The starting design is a nanobody set against the N-terminal SAM-like domain of a phage integrase from Bacillota.

Target sequence: MKRGFKIEEDALAWEKSYKEHCKKDMSKSFGEFYKNYESDIRPRIKESTWRTKEYVVKYKILPYFKDMPMSSIKPLDVLKWQNGLLEMHNKKGNELSGTYLKTIQSQLSAIFNHAVRYYDLNGNPVKKAGQ

Starting binder: QVQLQESGGGTVQPGGSLKLSCSAAPEAFKPSTNFGWFRQAPGQEREFVAGIRWAATSGYYADSVKGRFTISRDNAMNAVYLQMNSVKAEDTAVYYCAANLGRRGRLYSRKDIYWGQGTQVTVSS

This is the structural model for those sequences.
């Protein structure tokens, strides 16, 4: 018997509370979660990389996902968003480049990977939508 | 082995505020570490109070303390804090700091959890 025989019960209670709060966090909107994501990763990202990510999220991701609960976003929602990106045009009137579209999708995927890894989200809908 | 030491306990009046500190060895301050506070009142089982992930701005709380207590961490000071506001008589307890180091592939493994010795908080008029 290890010292403090209740240690196992305490660890289980901690895990339960953590998972319950992860579920609560994932029921919040994508926009609210993005602030958690920003806070979680900003210290580890070079300024120039962060500014590029911030621009993409603000103008290409948030307009579609901002008010959707994180846990409610399905692969079909991602497909609809991707189709919308294909119809967008830059300031010169041209379609967004294939390279830029990949960058945008990568950024969304990174946000969902973070939620899977640290917030117990069940899966990354961007990966499931990619064909 | 990770050493944890709580401080800042004492007597506080109902409605008042108190700030607890938990110092830990530098090896506890890794990206995967979760810190937590537990408490045990006389005659009661130990209960979870608050936890915090690596990102020091996002804590999670038991319902009984939500909105009144705030957990935070300071990696430069190797410290975790519990700010207790609007304290009530039922907050009287020994408060324990804990560190869950977590590892790739084994998040929240029991054998990677370390506990402090506790600090007394007494809420009395």
């Amino acid at each position: 018997m290890k010292r403090g025989f209740k240690i196992e019960e305490d660890a289980l209670a901690w895990e339960k509370s953590y998972k319950e709060h992860c579920k609560k966090d994932m029921s919040k909107s994508f926009g609210e979660f993005y602030k958690n994501y920003e806070s979680d990763i900003r210290p580890r990202i070079k300024e120039s990389t962060w500014r590029t990510k911030e621009y993409v999220v603000k103008y290409k991701i948030l307009p579609y996902f901002k008010d959707m609960p994180m846990s409610s976003i399905k692969p079909l929602d991602v497909l609809k968003w991707q189709n919308g990106l294909l119809e967008m045009h830059n300031k010169k009137g041209n379609e967004l480049s294939g390279t830029y579209l990949k960058t945008i999708q990568s950024q969304l995927s990174a946000i969902f990977n973070h939620a899977v890894r640290y917030y117990d989200l069940n899966g990354n809908p961007v990966k499931k939508a990619g064909q | 082995q990770v050493q944890l030491q709580e401080s800042g306990g004492g007597t506080v009046q109902p409605g008042g505020s108190l700030k607890l500190s938990c110092s830990a060895a530098p090896e506890a301050f890794k990206p995967s570490t979760n810190f937590g506070w537990f408490r045990q009142a006389p005659g009661q089982e130990r209960e979870f109070v608050a936890g915090i992930r690596w990102a020091a701005t996002s804590g999670y709380y038991a319902d009984s303390v939500k909105g009144r207590f705030t957990i935070s961490r300071d990696n430069a000071m190797n410290a975790v804090y519990l700010q207790m506001n609007s304290v009530k008589a039922e907050d009287t307890a020994v408060y324990y700091c804990a560190a869950n180091l977590g590892r790739r592939g084994r998040l929240y493994s029991r054998k990677d959890i370390y506990w402090g010795q506790g600090t007394q908080v007494t809420v009395s008029s």

Numbering runs sequentially along each chain, without an antibody scheme. Every structure and binding outcome here is a computer prediction, not a measurement.

The binder lays its framework and loops against a target helix. Binder Asn34, Phe38, Phe48, Tyr60, Ala98 and Asn100 surround target Trp14, while framework Arg46 forms a salt bridge with target Asp10. CDR2 reaches across to target Ser39, Arg44, Tyr118 and Tyr119. Each mutant is made from the running best, initially this design.

## Mutant 1: Y108S+R110E

In CDR3, Tyr108 has no steady contact and Arg110 rests against target Glu8. The predicted effect on binding, judged against the running best, is neutral, and neither mutation is kept. Binder Glu110 touches target Ile7 and Glu8 and hydrogen-bonds to the latter's backbone, perhaps offsetting repulsion between the glutamates.

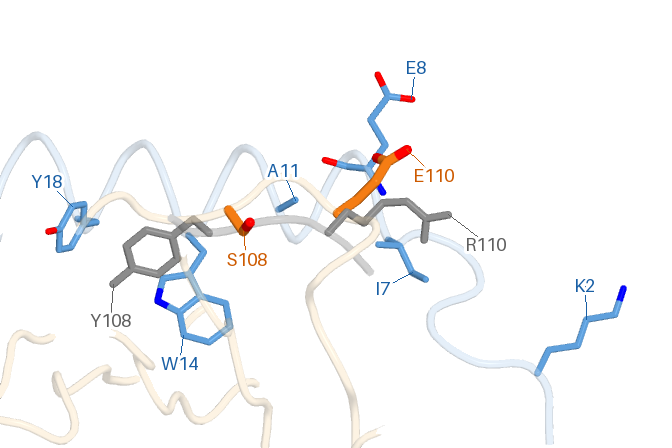
R110E and Y108S near target Ile7, Glu8 and Trp14, with old side chains gray, new ones orange and target residues blue. Only one of the repeated predictions is pictured each time, with dashes for its possible hydrogen bonds; some don't hold up in repeat predictions, and the text doesn't count them.

## Mutant 2: F35V+N100I

CDR1 Phe35 grazes target Trp14, and CDR3 Asn100 packs against it. The binder bearing F35V+N100I is predicted to stick as well as the running best, which stays. Both replacements keep those contacts, suggesting that position 100 does not need its amide.

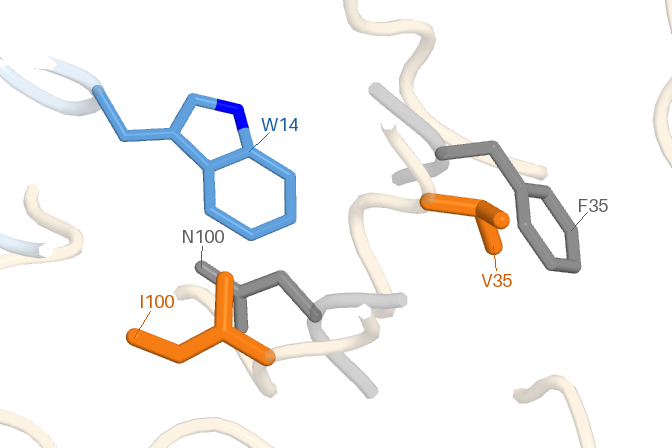
N100I and F35V beside target Trp14.

## Mutant 3: A55F+Y60S

In CDR2, Ala55 brushes target Asp40, while Tyr60 hydrogen-bonds to target Trp14 and lies against Trp14, Tyr18 and His21. If the binder takes on A55F+Y60S, its engagement will likely be impaired, so the pair is dropped. No reliable pose emerges. Losing the tyrosine ring or crowding position 55 could be responsible.

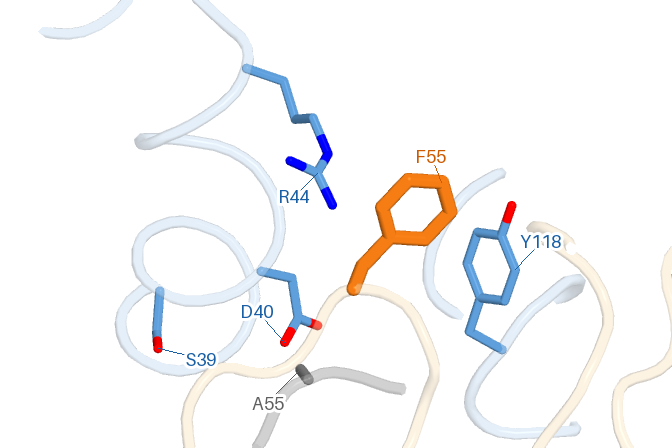
A55F near target Ser39, Asp40, Arg44 and Tyr118.

## Mutant 4: A56V+L107R

Neither CDR2 Ala56 nor CDR3 Leu107 touches the target consistently. With A56V+L107R, predicted binding goes up sharply, making this the running best. Binder Val56 packs against target Asp40, Tyr118 and Tyr119, whereas Arg107 only skims target Asp120. The added nonpolar surface on the tyrosines is a plausible cause, though charge attraction from the arginine may contribute.

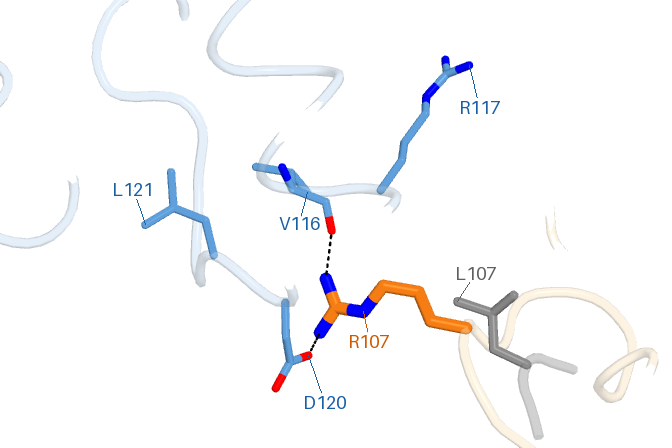
L107R near target Val116, Arg117 and Asp120.

## Mutant 5: G36A+Y60M

CDR1 Gly36 grazes target Trp14, while binder Tyr60 spans target Trp14, Ser17, Tyr18 and His21. The computed effect on binding is a large reduction, and the running best stands. The pose shifts: binder Ala36 meets target Trp14, but Met60 retains only target Tyr18 and His21. Methionine cannot supply tyrosine's hydrogen bond, and the new methyl may also displace the helix.

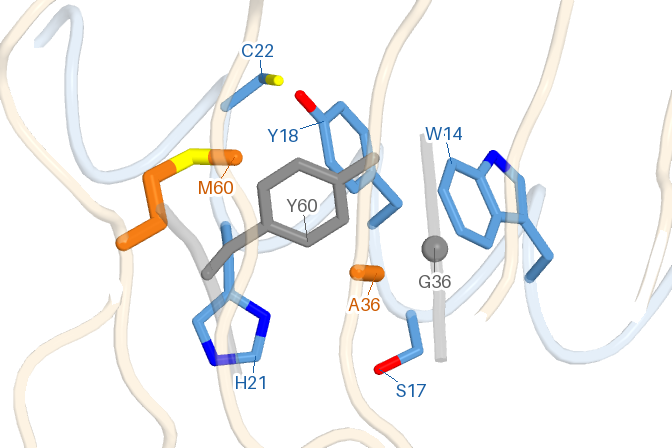
Y60M and G36A beside target Trp14, Ser17, Tyr18 and His21.

## Mutant 6: G36H+S58G

Binder Gly36 and CDR2 Ser58 lightly touch target Trp14 and His21, respectively. This mutant is predicted to stick worse than the running best and is discarded. Binder His36 hydrogen-bonds to target Trp14, but the pose moves, separating framework Phe38 from target Asp10 and framework Phe48 from target Trp14. Mutant 5 loses these contacts too, suggesting little room at position 36.

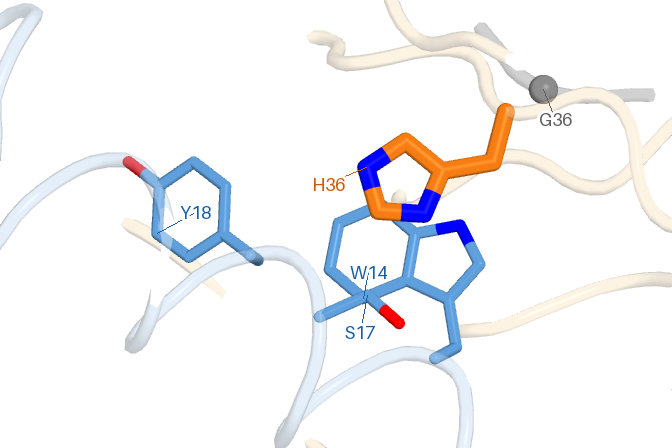
G36H beside target Trp14, Ser17 and Tyr18.

## Mutant 7: N34M+Y108F

CDR1 Asn34 lies against target Trp14, and binder Tyr108 now contacts target Trp14 and Glu15. If the binder takes on N34M+Y108F, its engagement will likely be enhanced, and both mutations carry forward. Binder Met34 meets target Tyr18, while Phe108 covers target Ala11, Trp14, Glu15 and Tyr18. Less polar side chains seem to suit this aromatic face, although neither mutation is tested alone.

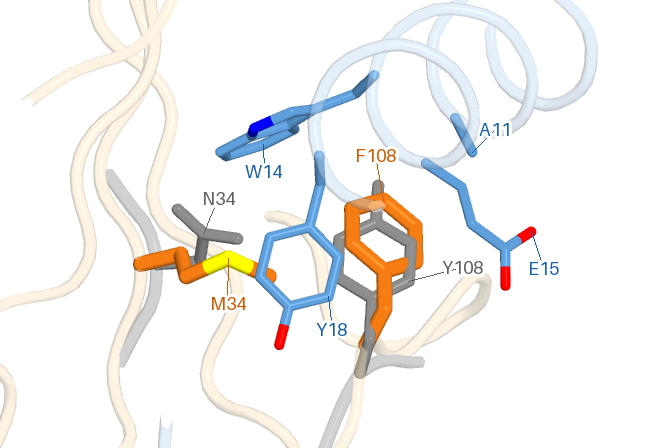
Y108F and N34M beside target Ala11, Trp14, Glu15 and Tyr18.

## Mutant 8: F35H+N100A+R106K

Binder Phe35 brushes target Trp14, binder Asn100 rests on it, and CDR3 Arg106 has no stable partner. Predicted binding goes down steeply, so none of these mutations is kept. The replacements make similar contacts, but binder Tyr60 loses its packing with target Trp14, as does binder Phe108 with target Ala11. The damage may therefore be indirect.

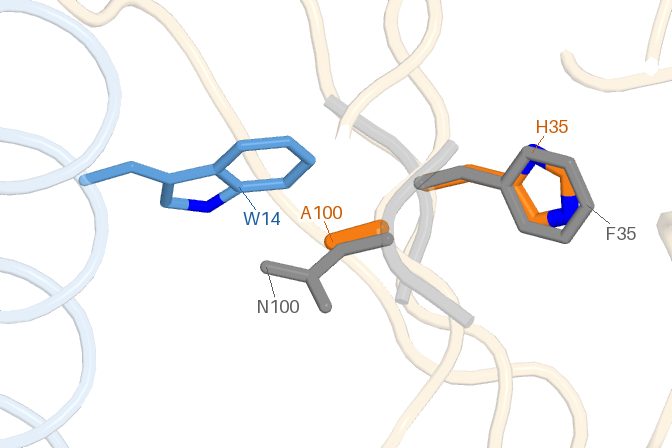
N100A and F35H beside target Trp14.

## Mutant 9: S32N+F35I+G59L

CDR1 Ser32 and Phe35 and CDR2 Gly59 graze target Tyr118, Trp14 and His21, respectively. The modelled effect on binding is a large reduction, leaving the running best unchanged. The new residues make glancing contact at most, while binder Pro31, Phe38 and Phe48 lose packing. Replacing a flexible glycine may distort the binding face, but the cause is not isolated.

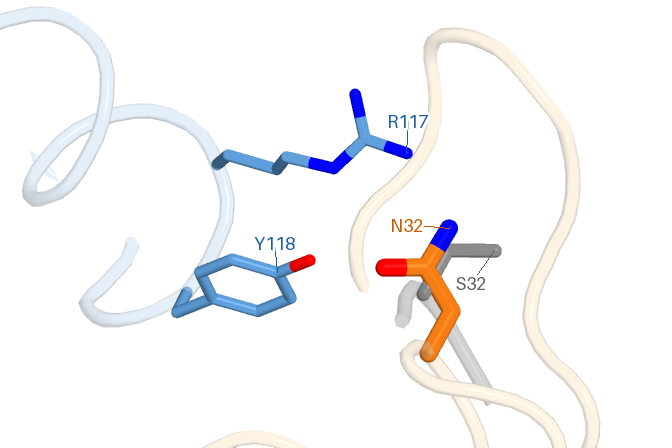
S32N near target Arg117 and Tyr118.

## Mutant 10: A99F+F108I

In CDR3, Ala99 skims target Trp14, and Phe108 covers target Ala11, Trp14, Glu15 and Tyr18. The binder bearing A99F+F108I is expected to stick as well as the running best, which is retained. Binder Phe99 remains peripheral. Binder Ile108 gives up target Tyr18 but keeps the rest and makes a backbone hydrogen bond to target Glu15, so a ring appears optional here.

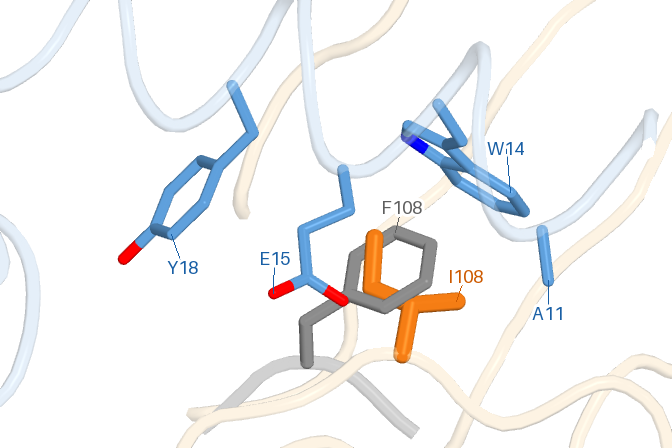
F108I beside target Ala11, Trp14, Glu15 and Tyr18.

## Mutant 11: S32V+G105A+F108L

Binder Ser32 brushes target Tyr118, CDR3 Gly105 has no steady contact, and binder Phe108 lies along the helix. With these mutations, engagement will likely be impaired, so they are dropped. Binder Leu108 misses target Ala11 and Tyr18, although binder Ala105 picks up the latter. Binder Val32 and Pro31 leave target Tyr118. Lost packing in either loop could explain the decline.

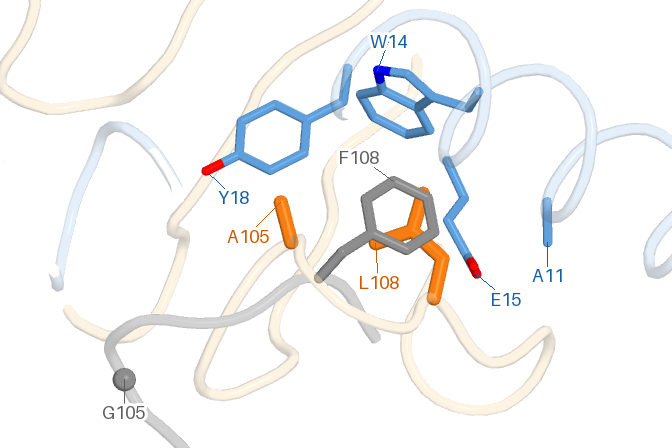
F108L and G105A near target Ala11, Trp14, Glu15 and Tyr18, with the old binder laid onto the new pose.

## Mutant 12: Y60E+N100Y

Binder Tyr60 and Asn100 both pack against target Trp14, the tyrosine also hydrogen-bonding to it. Predicted binding goes down sharply, and the pair is rejected. Binder Tyr100 still meets the tryptophan. Binder Glu60 hydrogen-bonds to target Ser17 and touches His21, but abandons Trp14 and Tyr18. A carboxylate probably substitutes poorly for a ring among these aromatics.

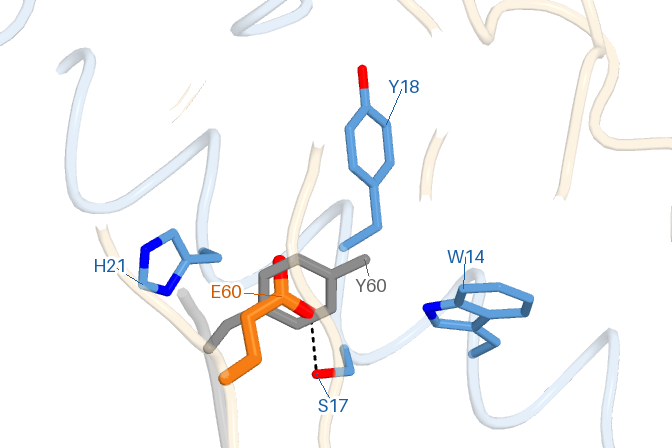
Y60E beside target Trp14, Ser17, Tyr18 and His21.

## Mutant 13: P31M+G36K+F108D

CDR1 Pro31 rests on target Tyr118, binder Gly36 grazes target Trp14, and binder Phe108 covers that tryptophan and its neighbors. The predicted effect on binding is a large reduction, and nothing carries forward. Without a dependable pose, the new contacts are unknown. Burying charges beside the tryptophan would plausibly be costly.

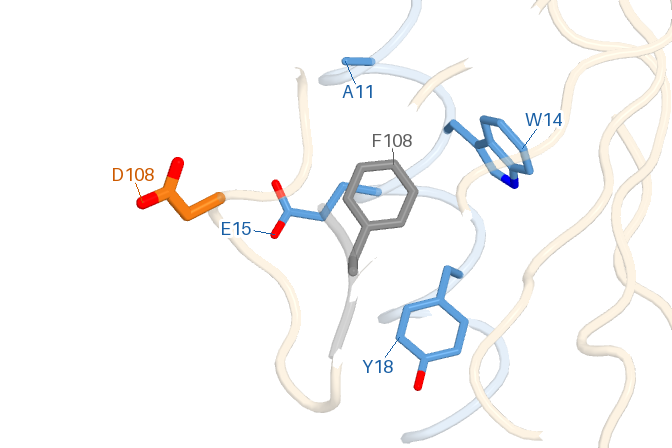
F108D near target Ala11, Trp14, Glu15 and Tyr18, with the mutant laid onto the earlier design's pose.

## Mutant 14: P31Y+R53K+A98S

Binder Pro31 and CDR2 Arg53 contact target Tyr118, the arginine also hydrogen-bonds to target Tyr18, and CDR3 Ala98 meets target Trp14. This mutant is predicted to stick far worse than the running best and is set aside. Each replacement hydrogen-bonds to the target, yet the pose shifts and framework Phe38 and Phe48 lose packing. Polar gains apparently do not repay that loss.

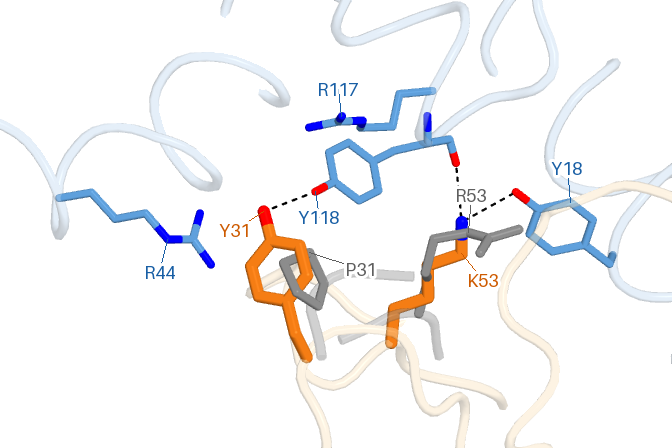
R53K and P31Y near target Tyr18, Arg44, Arg117 and Tyr118.

## Mutant 15: A28V+S58N+G102R

CDR1 Ala28 and CDR3 Gly102 lack steady contacts, while binder Ser58 brushes target His21. Predicted binding goes up, and this becomes the running best. Binder Val28 still has no partner, Asn58 skims target His21 and Asn36, and binder Arg102 grazes target Tyr18 and Asp120. The benefit may be indirect: binder Thr57 gains a hydrogen bond to the target Ser39 backbone, framework Asn75 gains one to target Arg44, and binder Arg104 settles against target Arg117.

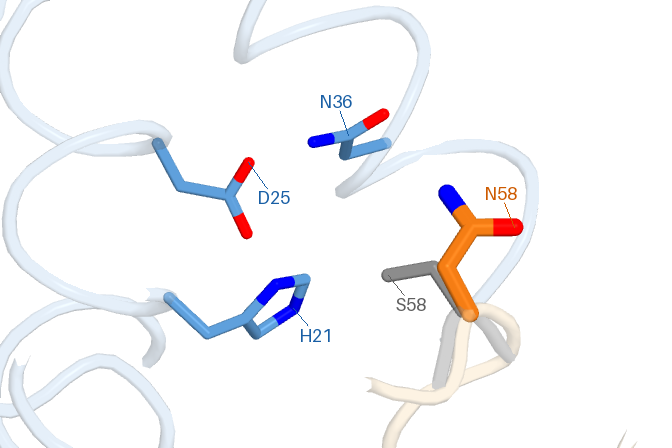
S58N near target His21, Asp25 and Asn36.

## Mutant 16: N100K+R110E

Binder Asn100 contacts target Trp14, while binder Arg110 lies against target Ile7 and Glu8. If the binder takes on N100K+R110E, its engagement will likely be preserved, and the running best stays. Both replacements keep that packing, lysine presumably through its hydrocarbon stem. As in mutant 1, a like charge beside target Glu8 seems tolerated.

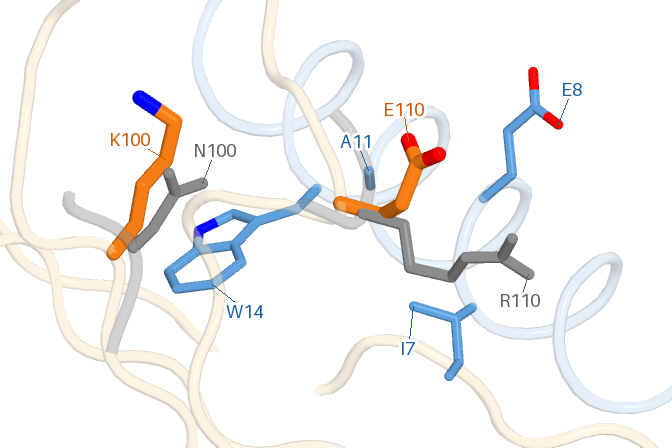
R110E and N100K near target Ile7, Glu8, Ala11 and Trp14.

## What the predictions favor

The overall best is mutant 15, carrying A28V+N34M+A56V+S58N+G102R+L107R+Y108F. It is predicted to bind far better than the start, with a confidently modelled interface.

Final binder: QVQLQESGGGTVQPGGSLKLSCSAAPEVFKPSTMFGWFRQAPGQEREFVAGIRWAVTNGYYADSVKGRFTISRDNAMNAVYLQMNSVKAEDTAVYYCAANLRRRGRRFSRKDIYWGQGTQVTVSS

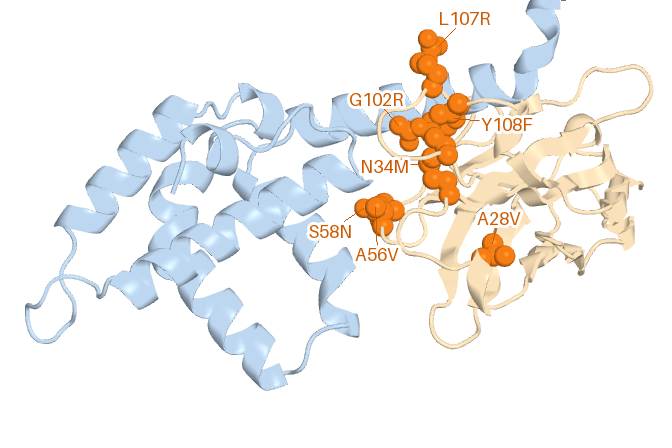
The final complex, with the target pale blue, the binder pale orange and side chains that differ from the start as orange spheres.

The predictions favor a largely nonpolar cradle around target Trp14 and Tyr18. On the binder, this means Tyr60 with its ring and hydroxyl, framework Phe38 and Phe48, methionine at 34, and phenylalanine or isoleucine at 108. A second patch, around target Asp40, Tyr118 and Tyr119, suits compact packing from binder Pro31 and Val56 and hydrogen bonds from binder Arg53 and Thr57. Framework Arg46 retains its salt bridge to target Asp10, while binder position 110 accepts either charge.

The predictions argue against replacing binder Tyr60, enlarging Gly36, placing an acid at 108, or trading framework packing for extra hydrogen bonds. Because every mutant combines mutations, each of these preferences remains an inference.